# Editing a minibinder against a Christiangramia DUF1697 protein

Let's begin with the surface our binder covered on its target, a DUF1697 domain-containing protein from Christiangramia. It included a glycine-rich loop with exposed backbone, a short loop bearing glutamine and serine, and a stretch of tyrosine, serines and asparagines, with charged side chains scattered around them.

Here is the target: MRTHIAILRGINVGGKRKVLMKDLKEVFEKLEFKNVQTYIQSGNIIFDAEKKLSNSSIERQIEDAMASKYDFQVSVIVRTSDQLKKIITENPFQPIENIKKHYLVFLKDKPAAEHVSLIEKTDSDDSFRIVDDHIYVRYASRYSDSKLSNNFFENKLKVPASTRNWKTLHKLLEISNSK

And here is the starting minibinder, 68 residues long: DEEARRRVLRYIADFFVENGMVEAFREFRRRYGGRSASELIDAFFEAVGKFLSEPKLDGIYMELADLQ

Modelled complex:
């Protein structure tokens, strides 16, 4: 068994695509994942799965189960706990002076080089760095006021994405280590 | 928890005030002020969600969720 974190895209936003955390836990348990724990209603799940399963295989299993239970589809991004630790450690915007300004964008796939080249021309007060299938973002002001939204990155990179703040990443790693 | 609830309620108050909706916040607090952080977030989006673009909704939701 290996510990994984699942990041769900766009559930419970604006009173839409509603998913109860207790129901989400049951979905994961019916897939026979072990030690399932949810963290906050944005859809973060820590769980154990067999080592032979790839992240993409786990993503597809969860996505199919969600589509069977709900009348909407949910993109799912899975990382191992070791992968999350590396992602946190490799943040190019260190030291972090204001944790509230720092976010990570999970990308479902590595974006095409031409899309990366184009998005790097964006004129903004915010800073970002694309590293493989992740984007490190440091916002100049509030996340909700920036044009560098989750939708902006998805549309420019042509890859499904889900964004979390730095405090949430640390909490997810903490939970994954306490199992 | 009580601190999470207070943080969320303050964010919601600031949103209403910034948008000139002080009377709407007074009614919101009367109706929902004692609810949990997650219930406040749900009630807030039920009240204002259809007036906001999807990118703005995502942004506000992430900020509110992180206050829990």
């Amino acid at each position: 068994m290996r510990t994984h974190i699942a990041i769900l895209r766009g559930i419970n936003v604006g009173g839409k695509r509603k998913v109860l955390m207790k129901d989400l836990k049951e979905v994961f348990e019916k897939l026979e994942f072990k030690n399932v724990q949810t963290y906050i209603q944005s859809g973060n799940i820590i769980f154990d799965a067999e080592k032979k399963l790839s992240n993409s295989s786990i993503e597809r299993q969860i996505e199919d189960a969600m589509a069977s239970k709900y009348d909407f589809q949910v993109s799912v991004i899975v990382r191992t706990s070791d992968q999350l630790k590396k992602i946190i450690t490799e943040n190019p915007f260190q030291p972090i002076e204001n944790i509230k300004k720092h976010y990570l964008v999970f990308l479902k796939d590595k974006p095409a080089a031409e899309h990366v080249s184009l998005i790097e021309k964006t004129d903004s007060d915010d800073s970002f760095r694309i590293v493989d299938d992740h984007i490190y973002v440091r916002y100049a002001s509030r996340y909700s006021d920036s044009k560098l939204s989750n939708n902006f990155f998805e549309n420019k990179l042509k890859v499904p994405a889900s964004t979390r703040n730095w405090k949430t990443l640390h909490k997810l790693l903490e939970i994954s280590n306490s199992k | 928890d009580e601190e999470a609830r207070r943080r969320v309620l303050r964010y919601i108050a600031d949103f209403f005030v910034e948008n000139g909706m002080v009377e709407a916040f007074r009614e919101f607090r009367r109706r929902y002020g004692g609810r949990s952080a997650s219930e406040l977030i749900d009630a807030f989006f039920e009240a204002v969600g259809k007036f906001l673009s999807e990118p703005k909704l995502d942004g506000i939701y992430m900020e509110l969720a992180d206050l829990q």

The binder met this surface mainly through helix 4, with help from helices 1 and 3. Every structure and every effect on binding that I'll describe was computed, and none was measured. Each trial was made on the best design so far, which I'll call the baseline, and only predicted improvements were carried forward.

## Trial 1: P55→D

Honestly, the P55→D mutant looked like an improvement in predicted binding. In binder helix 4, proline had simply rested against target N151. Aspartate lay against target S149 and N151 and hydrogen-bonded to both. A carboxylate can accept bonds from hydroxyls and amides, which probably explains the gain. D55 joined the baseline.

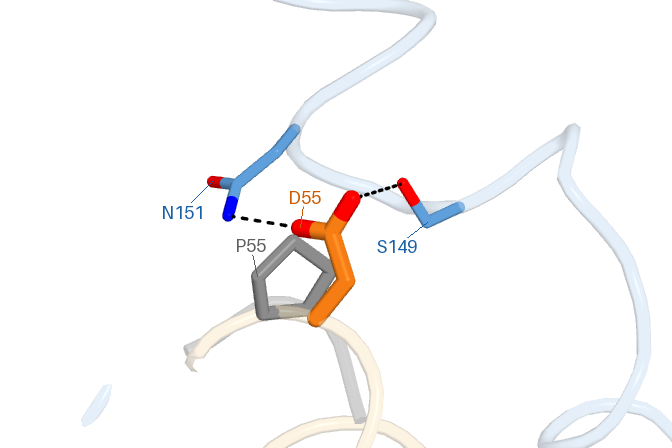
P55→D beside target S149 and N151, with the old side chain gray, the new one orange and target residues blue. Throughout, dashed lines are the polar contacts of just the one model drawn; some don't hold up in repeat predictions, and the text doesn't count them.

## Trial 2: E63→H

Once E63→H was introduced, the design became a far weaker binder in the prediction. This helix 4 glutamate had hydrogen-bonded to the backbone of target Y143 and S144, and to the S144 side chain. The mutant could not be placed reliably, so I can only infer that histidine was a poor substitute for that carboxylate.

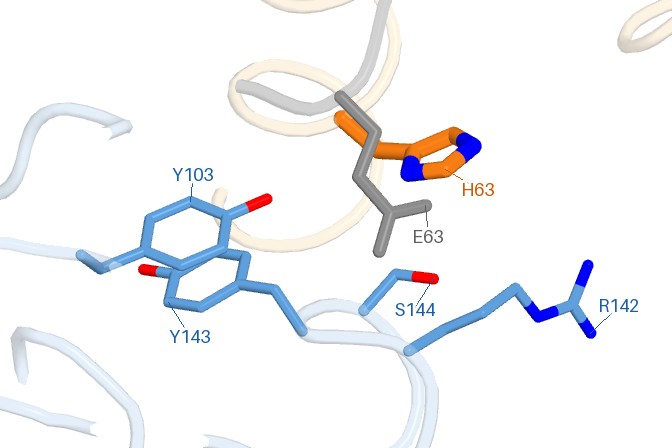
E63→H with target Y103, R142, Y143 and S144.

## Trial 3: D55→T

Here was my read on D55→T: probably a large loss in predicted affinity. Aspartate had bonded to target S149 and N151, whereas threonine left the binder's position uncertain. Its branched, neutral side chain presumably could not reproduce those bonds, so being polar was apparently not enough.

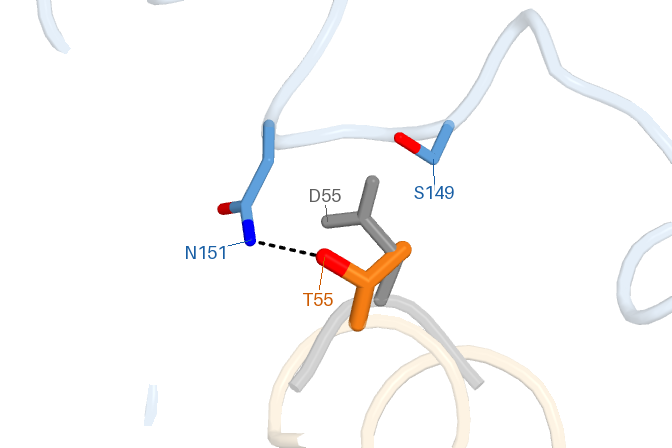
D55→T with target S149 and N151.

## Trial 4: G59→M + Y61→H + A65→M

When introduced into helix 4, G59→M + Y61→H + A65→M improved modelled binding. Where glycine had only grazed the surface, binder M59 spread across target Y143, S144, S146 and S149. Binder H61 bonded to the backbone of target N12, where tyrosine had used that of Q41, and binder M65 settled against target Q41. The flexible methionines plausibly filled empty space, though this trial alone could not divide the credit. All three edits entered the baseline.

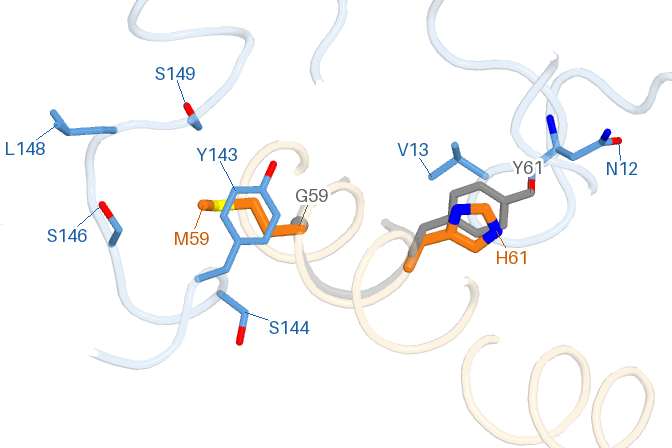
Y61→H and G59→M with target N12, V13, Y143, S144, S146, L148 and S149.

## Trial 5: Y11→N + D66→Y

Y11→N + D66→Y was a large loss for computed binding. Binder Y11, in helix 1, had just brushed target S144, while D66, in helix 4, had hydrogen-bonded to target N165 and, through its backbone, K167. No dependable complex emerged. Either the loss of a ring at 11 or the arrival of one at 66 could have been responsible.

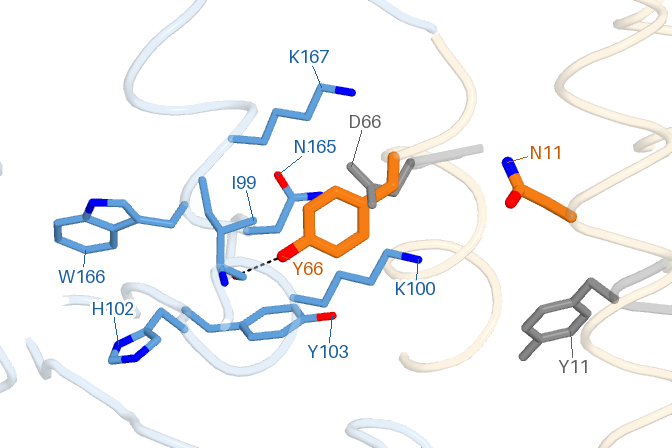
D66→Y and Y11→N with target residues including K100, Y103, N165, W166 and K167.

## Trial 6: M59→G

Honestly, M59→G looked like a step backward for predicted binding. Glycine gave up the packing from target Y143 to S149, and binder D55 also lost its hydrogen bond to target S149. Because this reversal isolated one edit from trial 4, it suggested that methionine itself contributed, perhaps partly by steadying D55 a helical turn away.

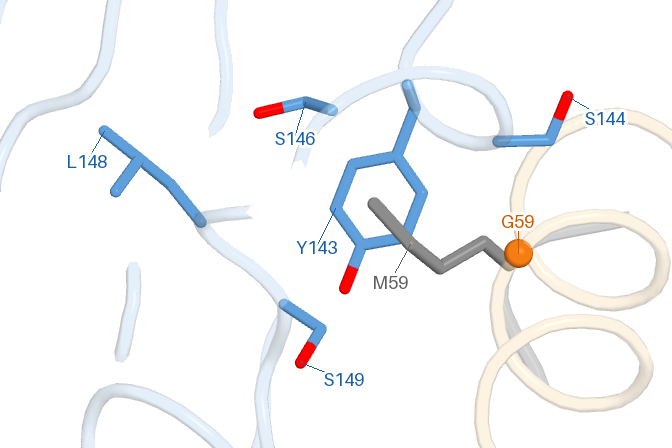
M59→G with target Y143, S144, S146, L148 and S149.

## Trial 7: L57→K + E63→D + M65→F

Once L57→K + E63→D + M65→F went into helix 4, the binder was predicted to become much weaker. Binder L57 had lain against target V13 and G14; lysine instead put a positive charge near target K16. The shorter D63 bonded to target Y103 and S144 but lost glutamate's bonds to the backbone. F65 touched target N12, Q41 and S42. I suspect repulsion and lost reach, but the edits were not separated.

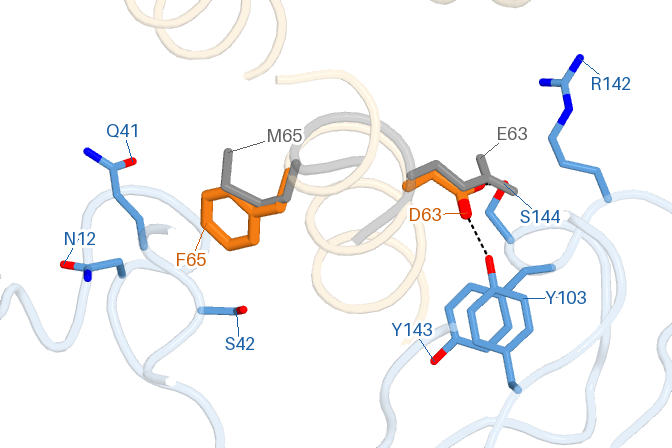
E63→D and M65→F with target N12, Q41, S42, Y103, R142, Y143 and S144.

## Trial 8: Y11→L

My read on Y11→L was a probable large drop in computed affinity. Tyrosine had only skimmed target S144, leucine found no lasting partner, and binder L57 slipped off target V13. Binder E18 also came near the similarly negative target D145. These small shifts hardly explain so large an effect; perhaps the ring supported the binder's own fold.

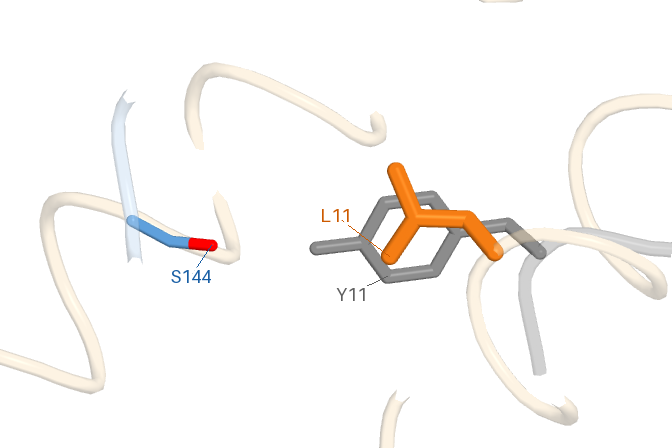
Y11→L with target S144.

## Trial 9: F45→Q + D58→E

When introduced together, F45→Q + D58→E greatly improved predicted binding. In helix 3, Q45 kept phenylalanine's contact with target G14 and added a hydrogen bond to its backbone. In helix 4, aspartate had scarcely reached target R9 and V13, whereas the longer E58 formed a salt bridge with R9 and leaned on V13. Binder S38 and D42 also gained bonds to target Q41.

An amide suits exposed backbone, and a longer acid can reach a more distant arginine, so either edit may have driven the gain. Both joined the baseline.

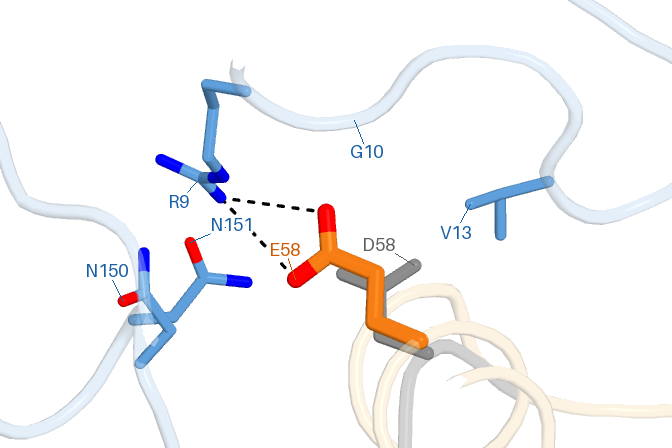
D58→E with target R9, G10, V13, N150 and N151.

## Trial 10: H61→Q

H61→Q was roughly binding-neutral in the prediction. At this helix 4 position, glutamine kept the bond to the backbone of target N12 and added one to that of I11, but gave up the ring's packing against N12 and V13. The trade seemingly evened out, and the baseline kept histidine.

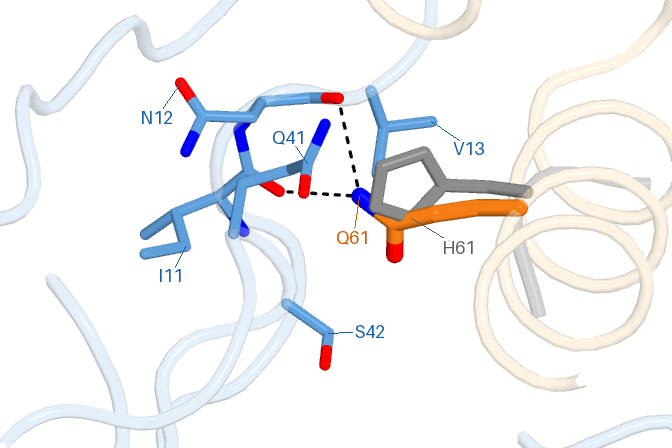
H61→Q with target I11, N12, V13, Q41 and S42.

## Trial 11: D42→Y + E46→I + M59→E

Frankly, D42→Y + E46→I + M59→E looked like a long step backward for modelled binding. In helix 3, Y42 bonded to target K18 in place of Q41, while I46 forfeited glutamate's salt bridge to K18. Binder E59 still touched target Y143 and S144, but no longer S146 or S149. Losing a charge pair and putting an acid where methionine had packed could both have been costly.

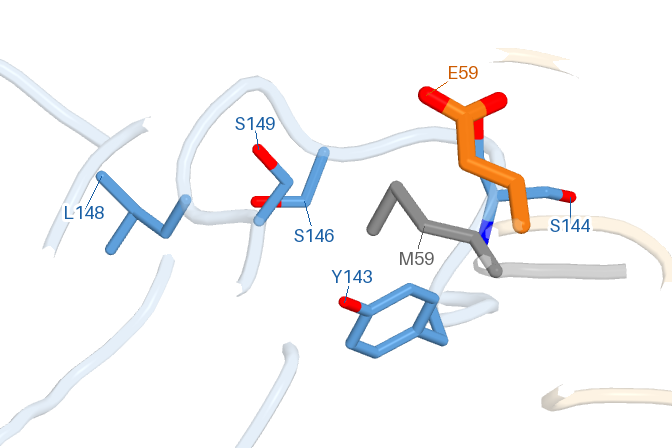
M59→E with target Y143, S144, S146, L148 and S149.

## Trial 12: S38→Q

Once S38→Q was introduced, the binder was expected to hold less tightly. The backbone hydrogen bond between this helix 3 position and target Q41 gave way to simple packing. Binder D42 lost its bond to Q41 too, and binder M65 and Q68 came away from target S42 and I40, respectively. The larger side chain may have crowded this loop.

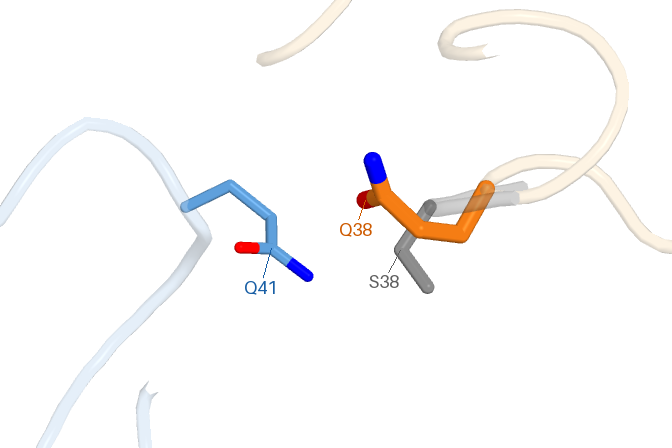
S38→Q with target Q41.

## Trial 13: D55→H + M59→I

Here was my read on D55→H + M59→I: probably a steep fall in predicted affinity. Histidine let go of target S149 and N151, and the branched isoleucine covered only target Y143 and S144. Salt bridges from binder E18 to target R142 and from binder K56 to target D145 also vanished. Either edit could have loosened this side of the interface.

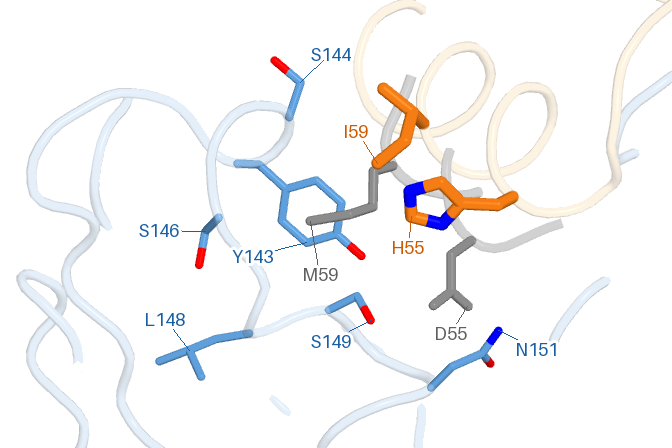
M59→I and D55→H with target Y143, S144, S146, L148, S149 and N151.

## Trial 14: Q45→H + E46→W + M65→H

When put into this binder, Q45→H + E46→W + M65→H severely impaired computed binding. H45 still touched target G14 but lacked the backbone bond. W46 lost the salt bridge to target K18 and found nothing stable in exchange. H65 met only target Q41, where methionine had spanned I40 to S42. Each ring gave something up, so I can't single one out.

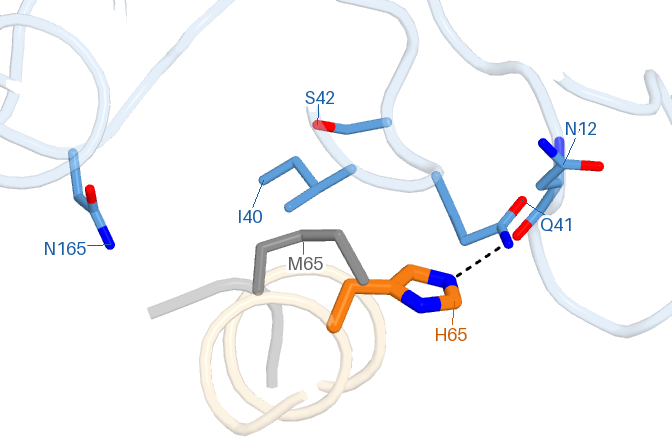
M65→H with target N12, I40, Q41, S42 and N165.

## Trial 15: E46→V + L57→F

E46→V + L57→F was a heavy loss for predicted binding. Binder F57 reached target V13 as well as G14, but V46 abandoned target G15 and K18, and binder Q45 lost its bond to the G14 backbone. The missing salt bridge is a plausible cause, although the bulky ring might also have disturbed the fit against the glycine-rich loop.

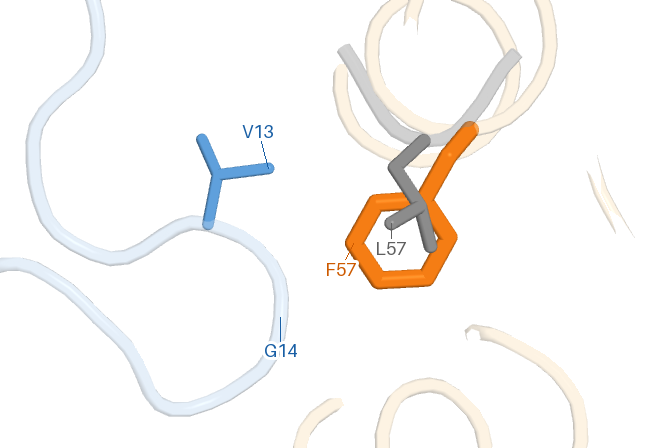
L57→F with target V13 and G14.

## What this target wants from a binder

The best design overall came from trial 9. It carried F45→Q + P55→D + D58→E + G59→M + Y61→H + A65→M and was predicted to bind far better than the start, with a confidently modelled interface.

Here is its sequence: DEEARRRVLRYIADFFVENGMVEAFREFRRRYGGRSASELIDAFQEAVGKFLSEDKLEMIHMELMDLQ

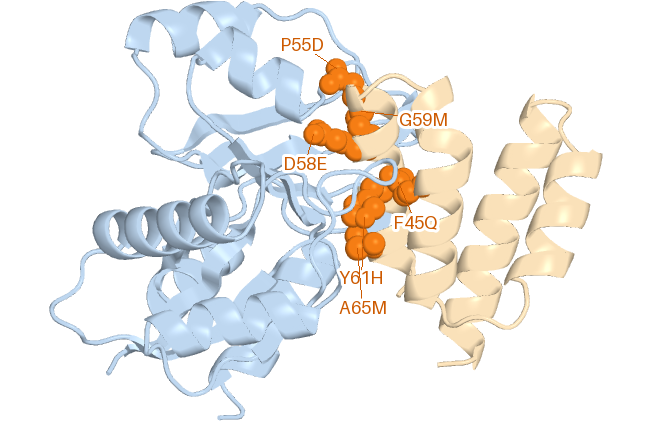
The whole final complex, with the target pale blue, the binder pale orange and side chains that differ from the start as orange spheres.

So what should you take home? The predictions favored a helix 4 that paired well-placed acids with flexible packing. Single edits made the clearest case for aspartate at binder position 55 facing target S149 and N151, glutamate at 63 against the backbone of target Y143 and S144, and methionine at 59 between them. Binder position 61 accepted histidine or glutamine, both bonding to the backbone of target N12. Beyond that helix, serine was preferred to glutamine at binder position 38, and tyrosine to leucine at 11.

Grouped edits pointed, less certainly, to binder E58 for target R9, binder Q45 for the backbone of target G14, and binder M65 along target I40 to S42. Every replacement of binder E46, the partner of target K18, fared badly, though always alongside other edits.

The predictions argued against shortening or neutralizing those acids, placing a positive charge near target K16, and trading hydrogen bonds or salt bridges for bulk. Above all, they favored side chains with the reach and chemistry to meet this target's exposed backbone and polar groups.